The target was a DUF4936 family protein from Undibacterium.

Target sequence: MDCYIYYKAPEASSRQVQVCVQRLFRYLLDHHAVMNNAPLQMPILQRRPESEHGVQTWMEVYRNIPENFAHLAQDAAIASGIIEFLVGDRRLEYFIDADGN

Starting nanobody, numbered sequentially along the chain: QVQLQESGGGLVQPGGSLRLSCAASGDTSGIIARGWYRQAPGHQRELVAVKSISGSTYYTESVKGRFTISRDNARKMVYLQMNSLKPEDTAVYYCNAIRLDKRSPYDEFDDYWGQGTQVTVSS

A model of the two together, with the target as the first chain:
């Protein structure tokens, strides 16, 4: 199961978002490795190429997530400082491969 | 630099209450969030509660409804009111501040930590 987390932030905050996400990923990797016996796959940060009214859309991509990932991801986001730069909420969606794998 | 100092830890029975305090000194400009973390023996330091500069609060799931974070900007204080304490709340509690260095072209973040205060909940 994979998890996609997306949110909007002002274009002027683009660098701060990237720094905060680096901190967020470190928190997740450190806490996942201790709690779940298997390392979390390396997460990826992506962005839509377009801006809308000076606001960018960002996406965090997590492959093969553990159980209770949502609570850990929210703790990591808060610890990172990223919430200060967001427009609206962080949205979280779960996906599996189309063939059920 | 920012210096943080915790106080208010101690021994309490299950169901009891404690209030932790954290004083900040030095250059507090650029702080975007202050919070509390805890570390029990054999565990990673985990987030407990955070109060952002905008006034928003966050609590980790296990403490919601029992703990309250508050801030006194004039005294540069942050507090953690801990009610309905349980044995699993036993840990060293650390005060934290996140500072954004706006003078950097890359807007680097710094974490500042206190020395920690022991909270022990036992019957």
């Amino acid at each position: 199961m994979d998890c996609y987390i997306y949110y909007k932030a002002p274009e002027a905050s683009s660098r701060q978002v990237q720094v905060c996400v680096q901190r967020l990923f470190r928190y997740l990797l450190d806490h996942h490795a201790v709690m779940n016996n298997a390392p979390l796959q390396m997460p990826i940060l992506q962005r839509r190429p377009e801006s809308e009214h000076g606001v960018q859309t960002w996406m965090e991509v997590y492959r093969n997530i553990p159980e209770n990932f949502a609570h850990l991801a929210q703790d990591a986001a808060i610890a990172s400082g990223i919430i200060e730069f967001l427009v609206g909420d962080r949205r979280l969606e779960y996906f599996i491969d189309a063939d059920g794998n | 630099q920012v210096q943080l100092q915790e106080s208010g830890g101690g021994l309490v029975q299950p169901g009891g209450s404690l209030r932790l305090s954290c004083a900040a000194s030095g250059d507090t400009s650029g702080i975007i969030a202050r919070g509390w973390y805890r570390q029990a023996p054999g565990h990673q330091r985990e987030l407990v509660a955070v109060k952002s500069i905008s006034g928003s609060t966050y609590y980790t799931e296990s403490v919601k409804g029992r703990f309250t974070i508050s801030r006194d900007n004039a005294r540069k204080m942050v507090y953690l009111q801990m009610n309905s304490l349980k044995p699993e709340d036993t840990a060293v509690y650390y005060c934290n501040a996140i500072r954004l260095d706006k003078r950097s072209p890359y807007d680097e973040f710094d974490d500042y930590w206190g020395q920690g205060t022991q909270v022990t909940v036992s019957s």

All structures and effects on binding were computed rather than measured.

## Design 1: Phe109Arg + Asp111Glu

In the binder's CDR3 loop, Phe109 lay against target Val19, Cys20, Arg23 and Phe85, while Asp111 formed a salt bridge with target Arg23. Relative to the starting baseline, Phe109Arg + Asp111Glu was predicted to bind far worse. The variant could not be placed reliably on the target. A positive charge probably suited neither the hydrophobic patch nor the adjacent Arg23, although the replacements were not separated.

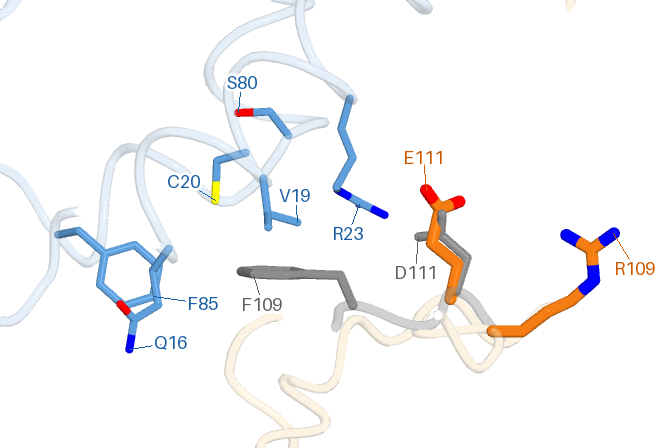
Phe109Arg + Asp111Glu overlaid on the baseline pose near target Val19, Cys20, Arg23 and Phe85, with old side chains gray, new ones orange and target residues blue. The close-ups each come from a single predicted structure, whose polar contacts are dashed; the text follows the consensus of the predictions, so the two can differ.

## Design 2: Ser52Asp

Ser52, in CDR2, was hydrogen-bonded to target Glu84. Our calculations indicated that Ser52Asp strongly disfavored complex formation. No dependable binding geometry emerged. The likely cause was the exchange of a hydrogen-bond donor for a carboxylate, which would repel Glu84.

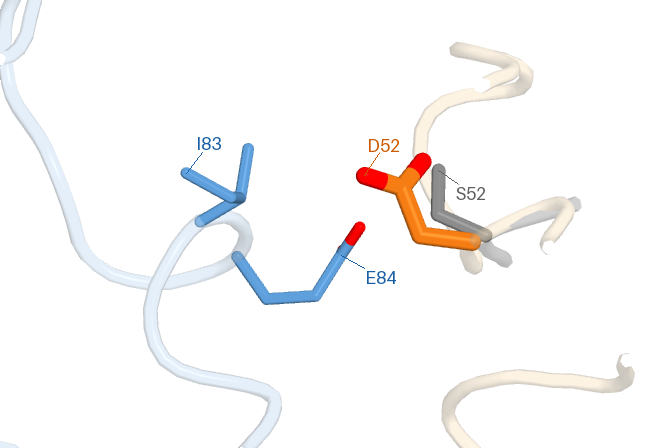
Ser52Asp overlaid on the baseline pose beside target Ile83 and Glu84.

## Design 3: Phe109Glu

Phe109Glu put an acid in place of the binder ring that touched target Val19, Cys20, Arg23 and Phe85. The result was much poorer predicted binding, and the new contacts were uncertain. Glutamate could in principle pair with Arg23, but this apparently did not compensate for leaving the nonpolar surface without a hydrophobic partner.

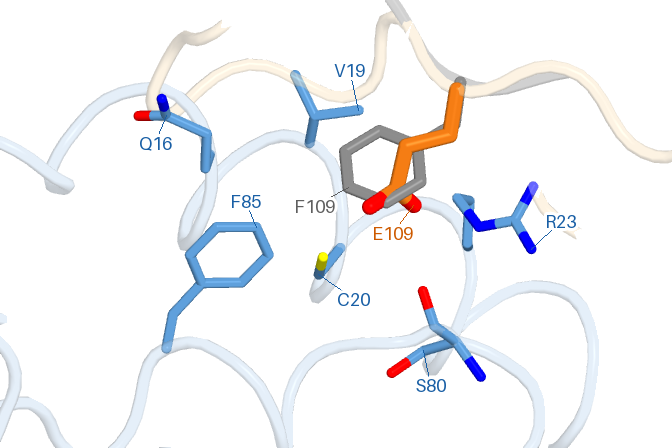
Phe109Glu overlaid on the baseline pose near target Val19, Cys20, Arg23 and Phe85.

## Design 4: Ser52Thr + Tyr58Gly

Both replacements fell in CDR2, where Ser52 bonded to target Glu84 and Tyr58 covered target Gln74, Asp75 and Ile78, with a hydrogen bond to Asp75. The change seemed to hurt modelled binding severely, leaving no well-defined complex. Removing the tyrosine side chain with nothing to offset its contacts was a plausible cause, but this design did not isolate it.

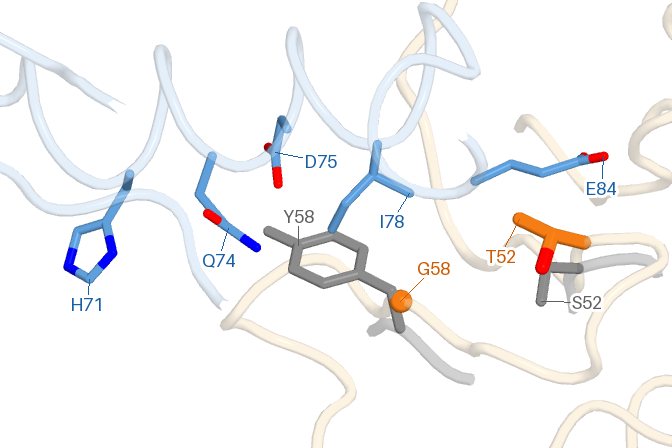
Ser52Thr + Tyr58Gly with target Gln74, Asp75, Ile78 and Glu84.

## Design 5: Ile98Glu

Ile98, in CDR3, made only glancing contact with target Arg23, Ala79 and Gly81. Compared with the baseline, Ile98Glu was predicted to be far worse. Its position on the target was unresolved. Despite its light contacts, this site may have been too sheltered from water to accommodate a charge.

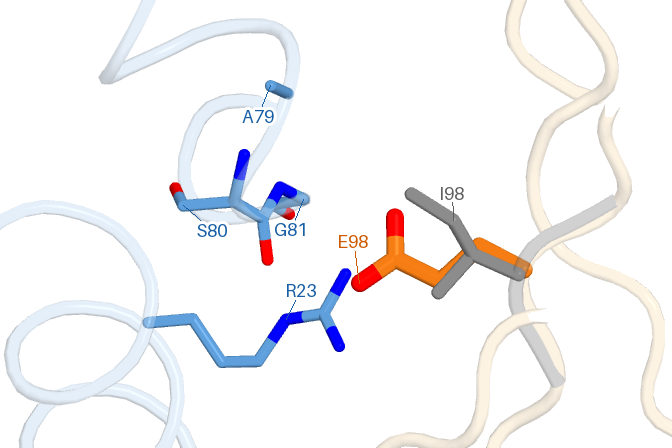
Ile98Glu overlaid on the baseline pose near target Arg23, Ala79, Ser80 and Gly81.

## Design 6: Phe109Tyr

Phe109Tyr added a hydroxyl to the binder ring resting on target Val19, Cys20, Arg23 and Phe85. The calculations indicated that this greatly disfavored association, and they gave no trustworthy arrangement of the chains. The hydroxyl may have been crowded or buried without a partner. Together with the arginine and glutamate results, this suggested a need for a nonpolar side chain at position 109.

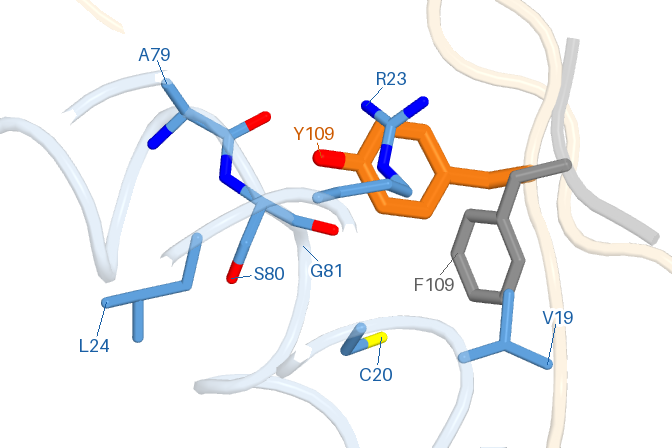
Phe109Tyr overlaid on the baseline pose near target Val19, Cys20, Arg23, Leu24 and Ser80.

## Design 7: Pro105Ala + Tyr106Leu

In CDR3, the Pro105 backbone was hydrogen-bonded to target Arg15, and Tyr106 leaned on the same residue. On balance, Pro105Ala + Tyr106Leu left predicted binding about the same and was not retained. Ala105 had no persistent contact, and Leu106 only grazed Arg15. The original interactions therefore seemed to contribute little.

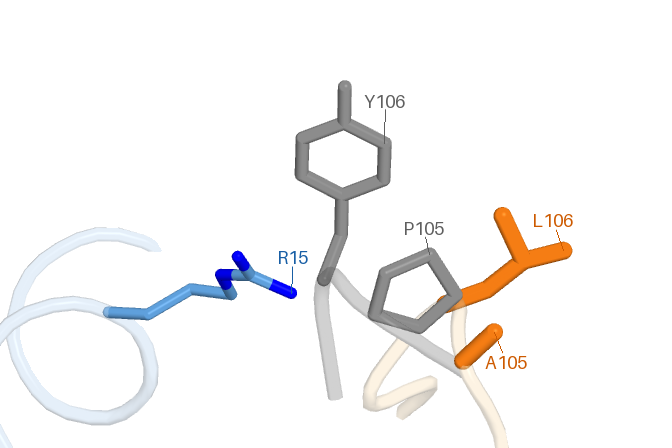
Pro105Ala + Tyr106Leu with target Arg15.

## Design 8: Ser52Thr + Ile98Thr

Threonine replaced both binder Ser52, the partner of target Glu84, and binder Ile98, which brushed target Arg23, Ala79 and Gly81. The change appeared to do considerable harm to computed binding. The nanobody adopted a different pose, with Thr52 against target Asp75 and Thr98 just reaching target Gln74. Added polarity at position 98 would be consistent with the Ile98Glu result, although either replacement could have contributed.

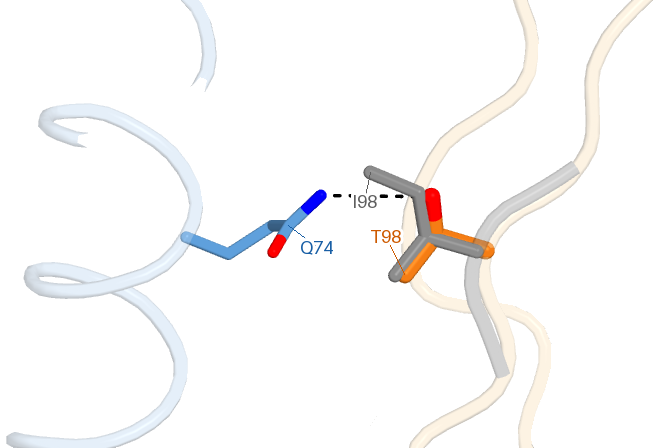
Ile98Thr near target Gln74, with the earlier binder overlaid on the variant's pose.

## Design 9: Ser54Ala + Asp107Pro

Ser54 in CDR2 lightly touched target Glu84, and Asp107 in CDR3 lay against target Gln16 and hydrogen-bonded to it. Against the baseline, still the starting sequence, Ser54Ala + Asp107Pro was predicted to be much worse. No contacts could be assigned with confidence. Proline may have removed the Gln16 bond and constrained the loop, but loss of the serine hydroxyl could also have mattered.

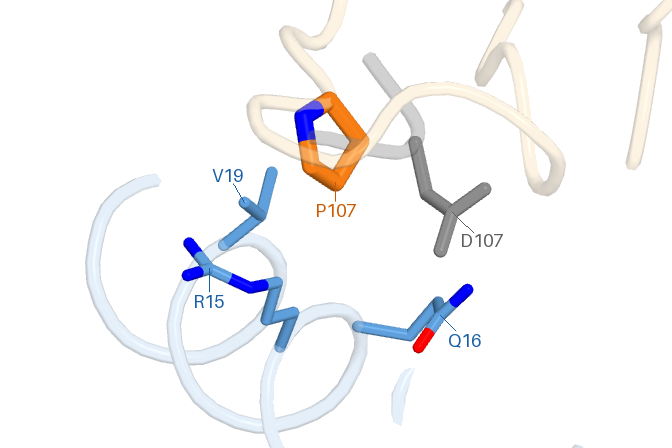
Asp107Pro with target Arg15, Gln16 and Val19.

## Design 10: Ala33Tyr + Ser52Thr

Ala33, in CDR1, had no stable contact with the target, whereas binder Ser52 bonded to target Glu84. Our calculations indicated that Ala33Tyr + Ser52Thr favored complex formation, and it became the baseline.

Tyr33 reached target Gly81 and Glu84, and Thr52 also settled against Glu84. Nearby, binder Leu47 exchanged its contact with target Ala79 for one with Asp75, while binder Ile32 and Tyr58 eased away from target Glu84 and Gln74, respectively. The new ring probably filled space over Gly81, where the absence of a side chain leaves the helix accessible. Neither replacement was tested alone, but threonine at position 52 was evidently acceptable in this setting.

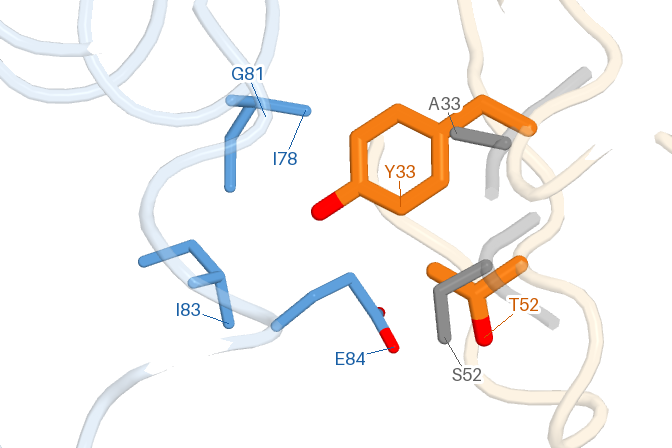
Ala33Tyr + Ser52Thr with target Ile78, Gly81, Ile83 and Glu84.

## Design 11: Asp107Lys

Asp107Lys reversed the charge of the CDR3 residue that touched and hydrogen-bonded to target Gln16. The outcome was poorer predicted binding, so aspartate was kept. Lys107 found no lasting partner, and binder Tyr33 lost its packing against target Gly81 and Glu84, although binder Ile53 gained contact with Glu84. Loss of the Gln16 bond and repulsion from neighboring target Arg15 were both plausible causes.

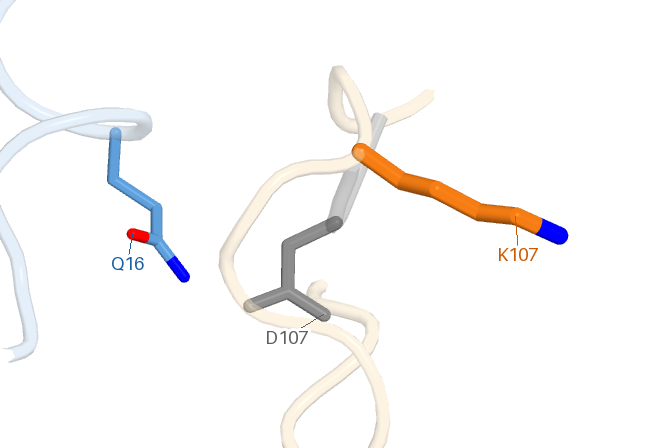
Asp107Lys with target Gln16.

## Design 12: Ile98Leu

Ile98Leu moved the branch point of a binder side chain in marginal contact with target Arg23 and Ala79. The change seemed to help modelled binding and was carried forward. Leu98 lightly touched the same residues, along with target Ser80 and Gly81. These contacts hardly explained the gain, but leucine may have fitted better while preserving the hydrophobic character that glutamate and threonine lacked.

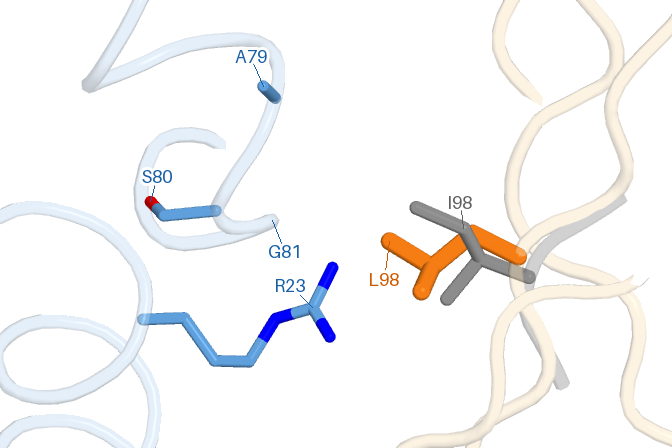
Ile98Leu with target Arg23, Ala79, Ser80 and Gly81.

## Design 13: Ser56Arg + Tyr58Gly

In CDR2, Ser56 had no regular target partner, while Tyr58 lay across target Gln74, Asp75 and Ile78 and bonded to Asp75. Relative to the baseline, Ser56Arg + Tyr58Gly was predicted to bind better, and both replacements were retained.

Arg56 extended along target Ile83 and Glu84 and hydrogen-bonded to the backbone of Ile83, Glu84 and Leu86. Gly58 only skimmed target Ile78 and Ile83. Binder Tyr33 and Leu47 gained packing against target Ala79, with Tyr33 also bonding to its backbone. Packing was lost between binder Tyr33, Gln44 and Phe109 and target Glu84, Asp30 and Phe85, respectively.

Arginine suits the C-terminal end of a helix, where backbone carbonyls are free to accept hydrogen bonds. These bonds may have offset the removal of tyrosine, which had accompanied a large predicted loss in design 4, although the two designs also differed elsewhere.

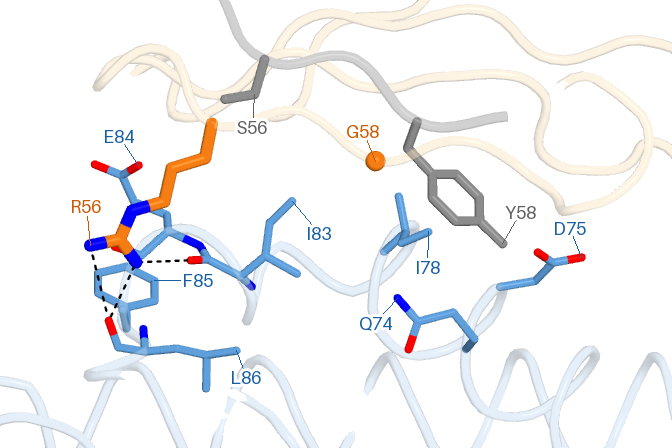
Ser56Arg + Tyr58Gly with target Asp75, Ile78, Ile83, Glu84 and Leu86.

## Design 14: Tyr59Pro

Tyr59, in CDR2, made slight contact with target Asp75 and Ile78. The calculations indicated that Tyr59Pro strongly disfavored the complex, and it was discarded. Pro59 had no sustained contact. Binder Gln44, Leu47 and Thr52 lost packing against target His31, Ala79 and Glu84, respectively, while binder Ile32 and Phe109 gained it against Phe85. Such scattered changes suggested that proline, which lacks a backbone NH, distorted the strand supporting the binding face.

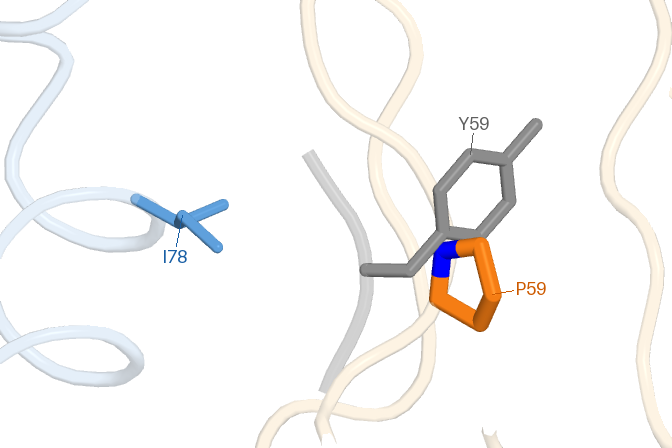
Tyr59Pro with target Ile78.

## Design 15: Arg99Val

Arg99, in CDR3, did not consistently touch the target. Arg99Val seemed to do essentially nothing to predicted binding, and the baseline was unchanged. Val99 likewise stayed clear of the target, although binder Ile32 gained contact with target Phe85. The side chain at position 99 probably played little part in the interface.

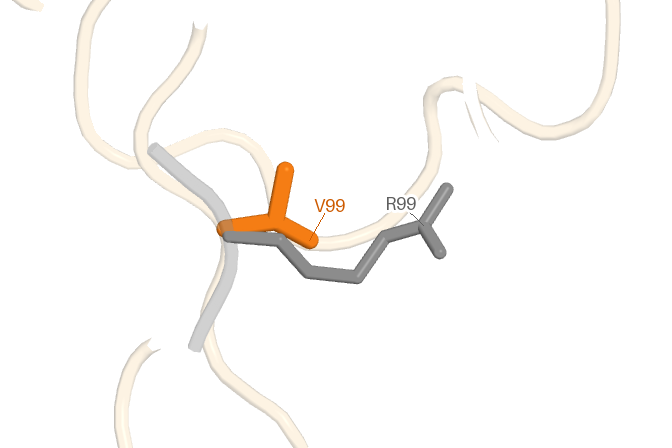
Arg99Val, with no target residue close enough to be drawn.

## Design 16: Ile32Thr + Tyr59Trp

Binder Ile32 grazed target Gly81 and Phe85, and binder Tyr59 sat at the edge of target Asp75 and Ile78. The net effect of Ile32Thr + Tyr59Trp was weaker computed binding, and it was not kept. Thr32 lost steady contact, while Trp59 touched the same residues as tyrosine, just as lightly. Binder Leu100 gained packing against target Phe85, but binder Glu61 and Phe109 lost it against His71 and Cys20, respectively. The contacts did not reveal which replacement was responsible.

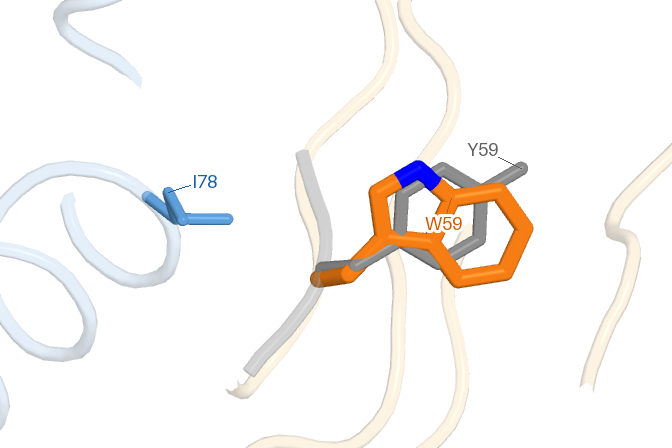
Tyr59Trp with target Ile78.

## Design 17: Gly58Glu

Gly58Glu restored a side chain where the binder's glycine just reached target Ile78 and Ile83. Against the baseline, it was predicted to be far worse, with no reliable placement on the target. Because tyrosine had been accommodated here earlier, charge was a likelier cause than size alone. The carboxylate would have sat beside hydrophobic residues and near target Asp75.

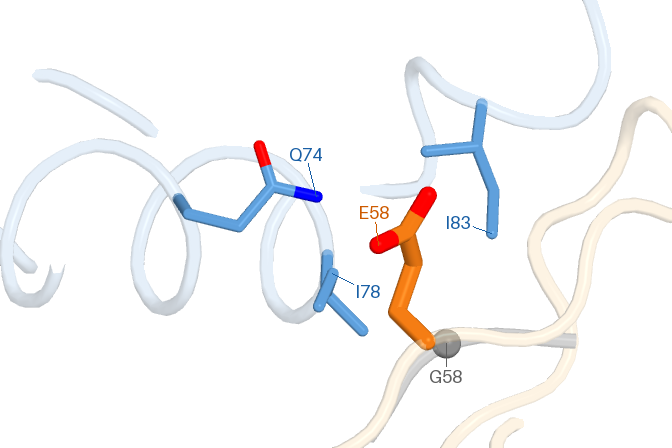
Gly58Glu overlaid on the baseline pose near target Gln74, Ile78 and Ile83.

## Final design and target preferences

Design 13 was the best overall, with far better predicted binding than the start and a confidently modelled interface. It carried Ala33Tyr + Ser52Thr + Ser56Arg + Tyr58Gly + Ile98Leu.

Final sequence: QVQLQESGGGLVQPGGSLRLSCAASGDTSGIIYRGWYRQAPGHQRELVAVKTISGRTGYTESVKGRFTISRDNARKMVYLQMNSLKPEDTAVYYCNALRLDKRSPYDEFDDYWGQGTQVTVSS

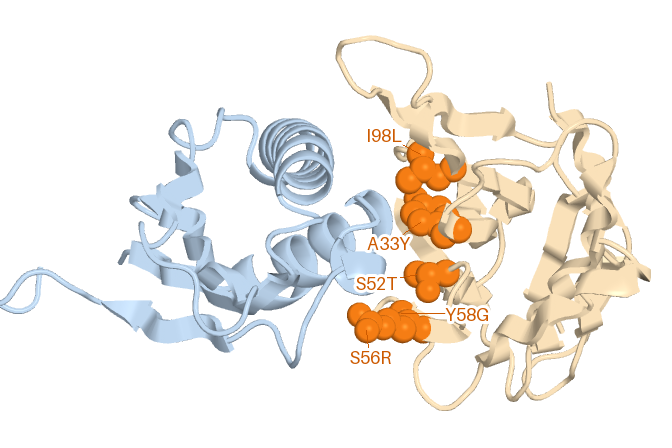
The whole final complex, with the target pale blue, the binder pale orange and side chains that differ from the start shown as orange spheres.

In CDR3, the predictions favored nonpolar side chains: phenylalanine at 109 against target Val19 and Cys20, and leucine at 98 against target Arg23. They also favored keeping Asp107, which ended beside target Arg15. Binder Asp111 retained its salt bridge to Arg23 but was never varied alone.

Around target residues 79 to 86, the favored binder combination offered both packing and hydrogen-bond donors. Tyr33 covered Ala79 and Gly81 and bonded to Arg23 and the Ala79 backbone. The small hydroxyl residues Thr52 and Ser54 bonded to Glu84, and Arg56, introduced with Gly58, engaged the backbone at the helix end. Framework residues, including Tyr37, Gln44, Leu47 and Thr60, extended the interface over target His31, Val34, Asp75, Ile78 and Ala79, but their preferences were untested.

The predictions argued against charged or polar side chains at binder positions 98 and 109, acids at 52 and 58, lysine at 107 and proline at 59. They were largely indifferent to the replacements made at 99, 105 and 106.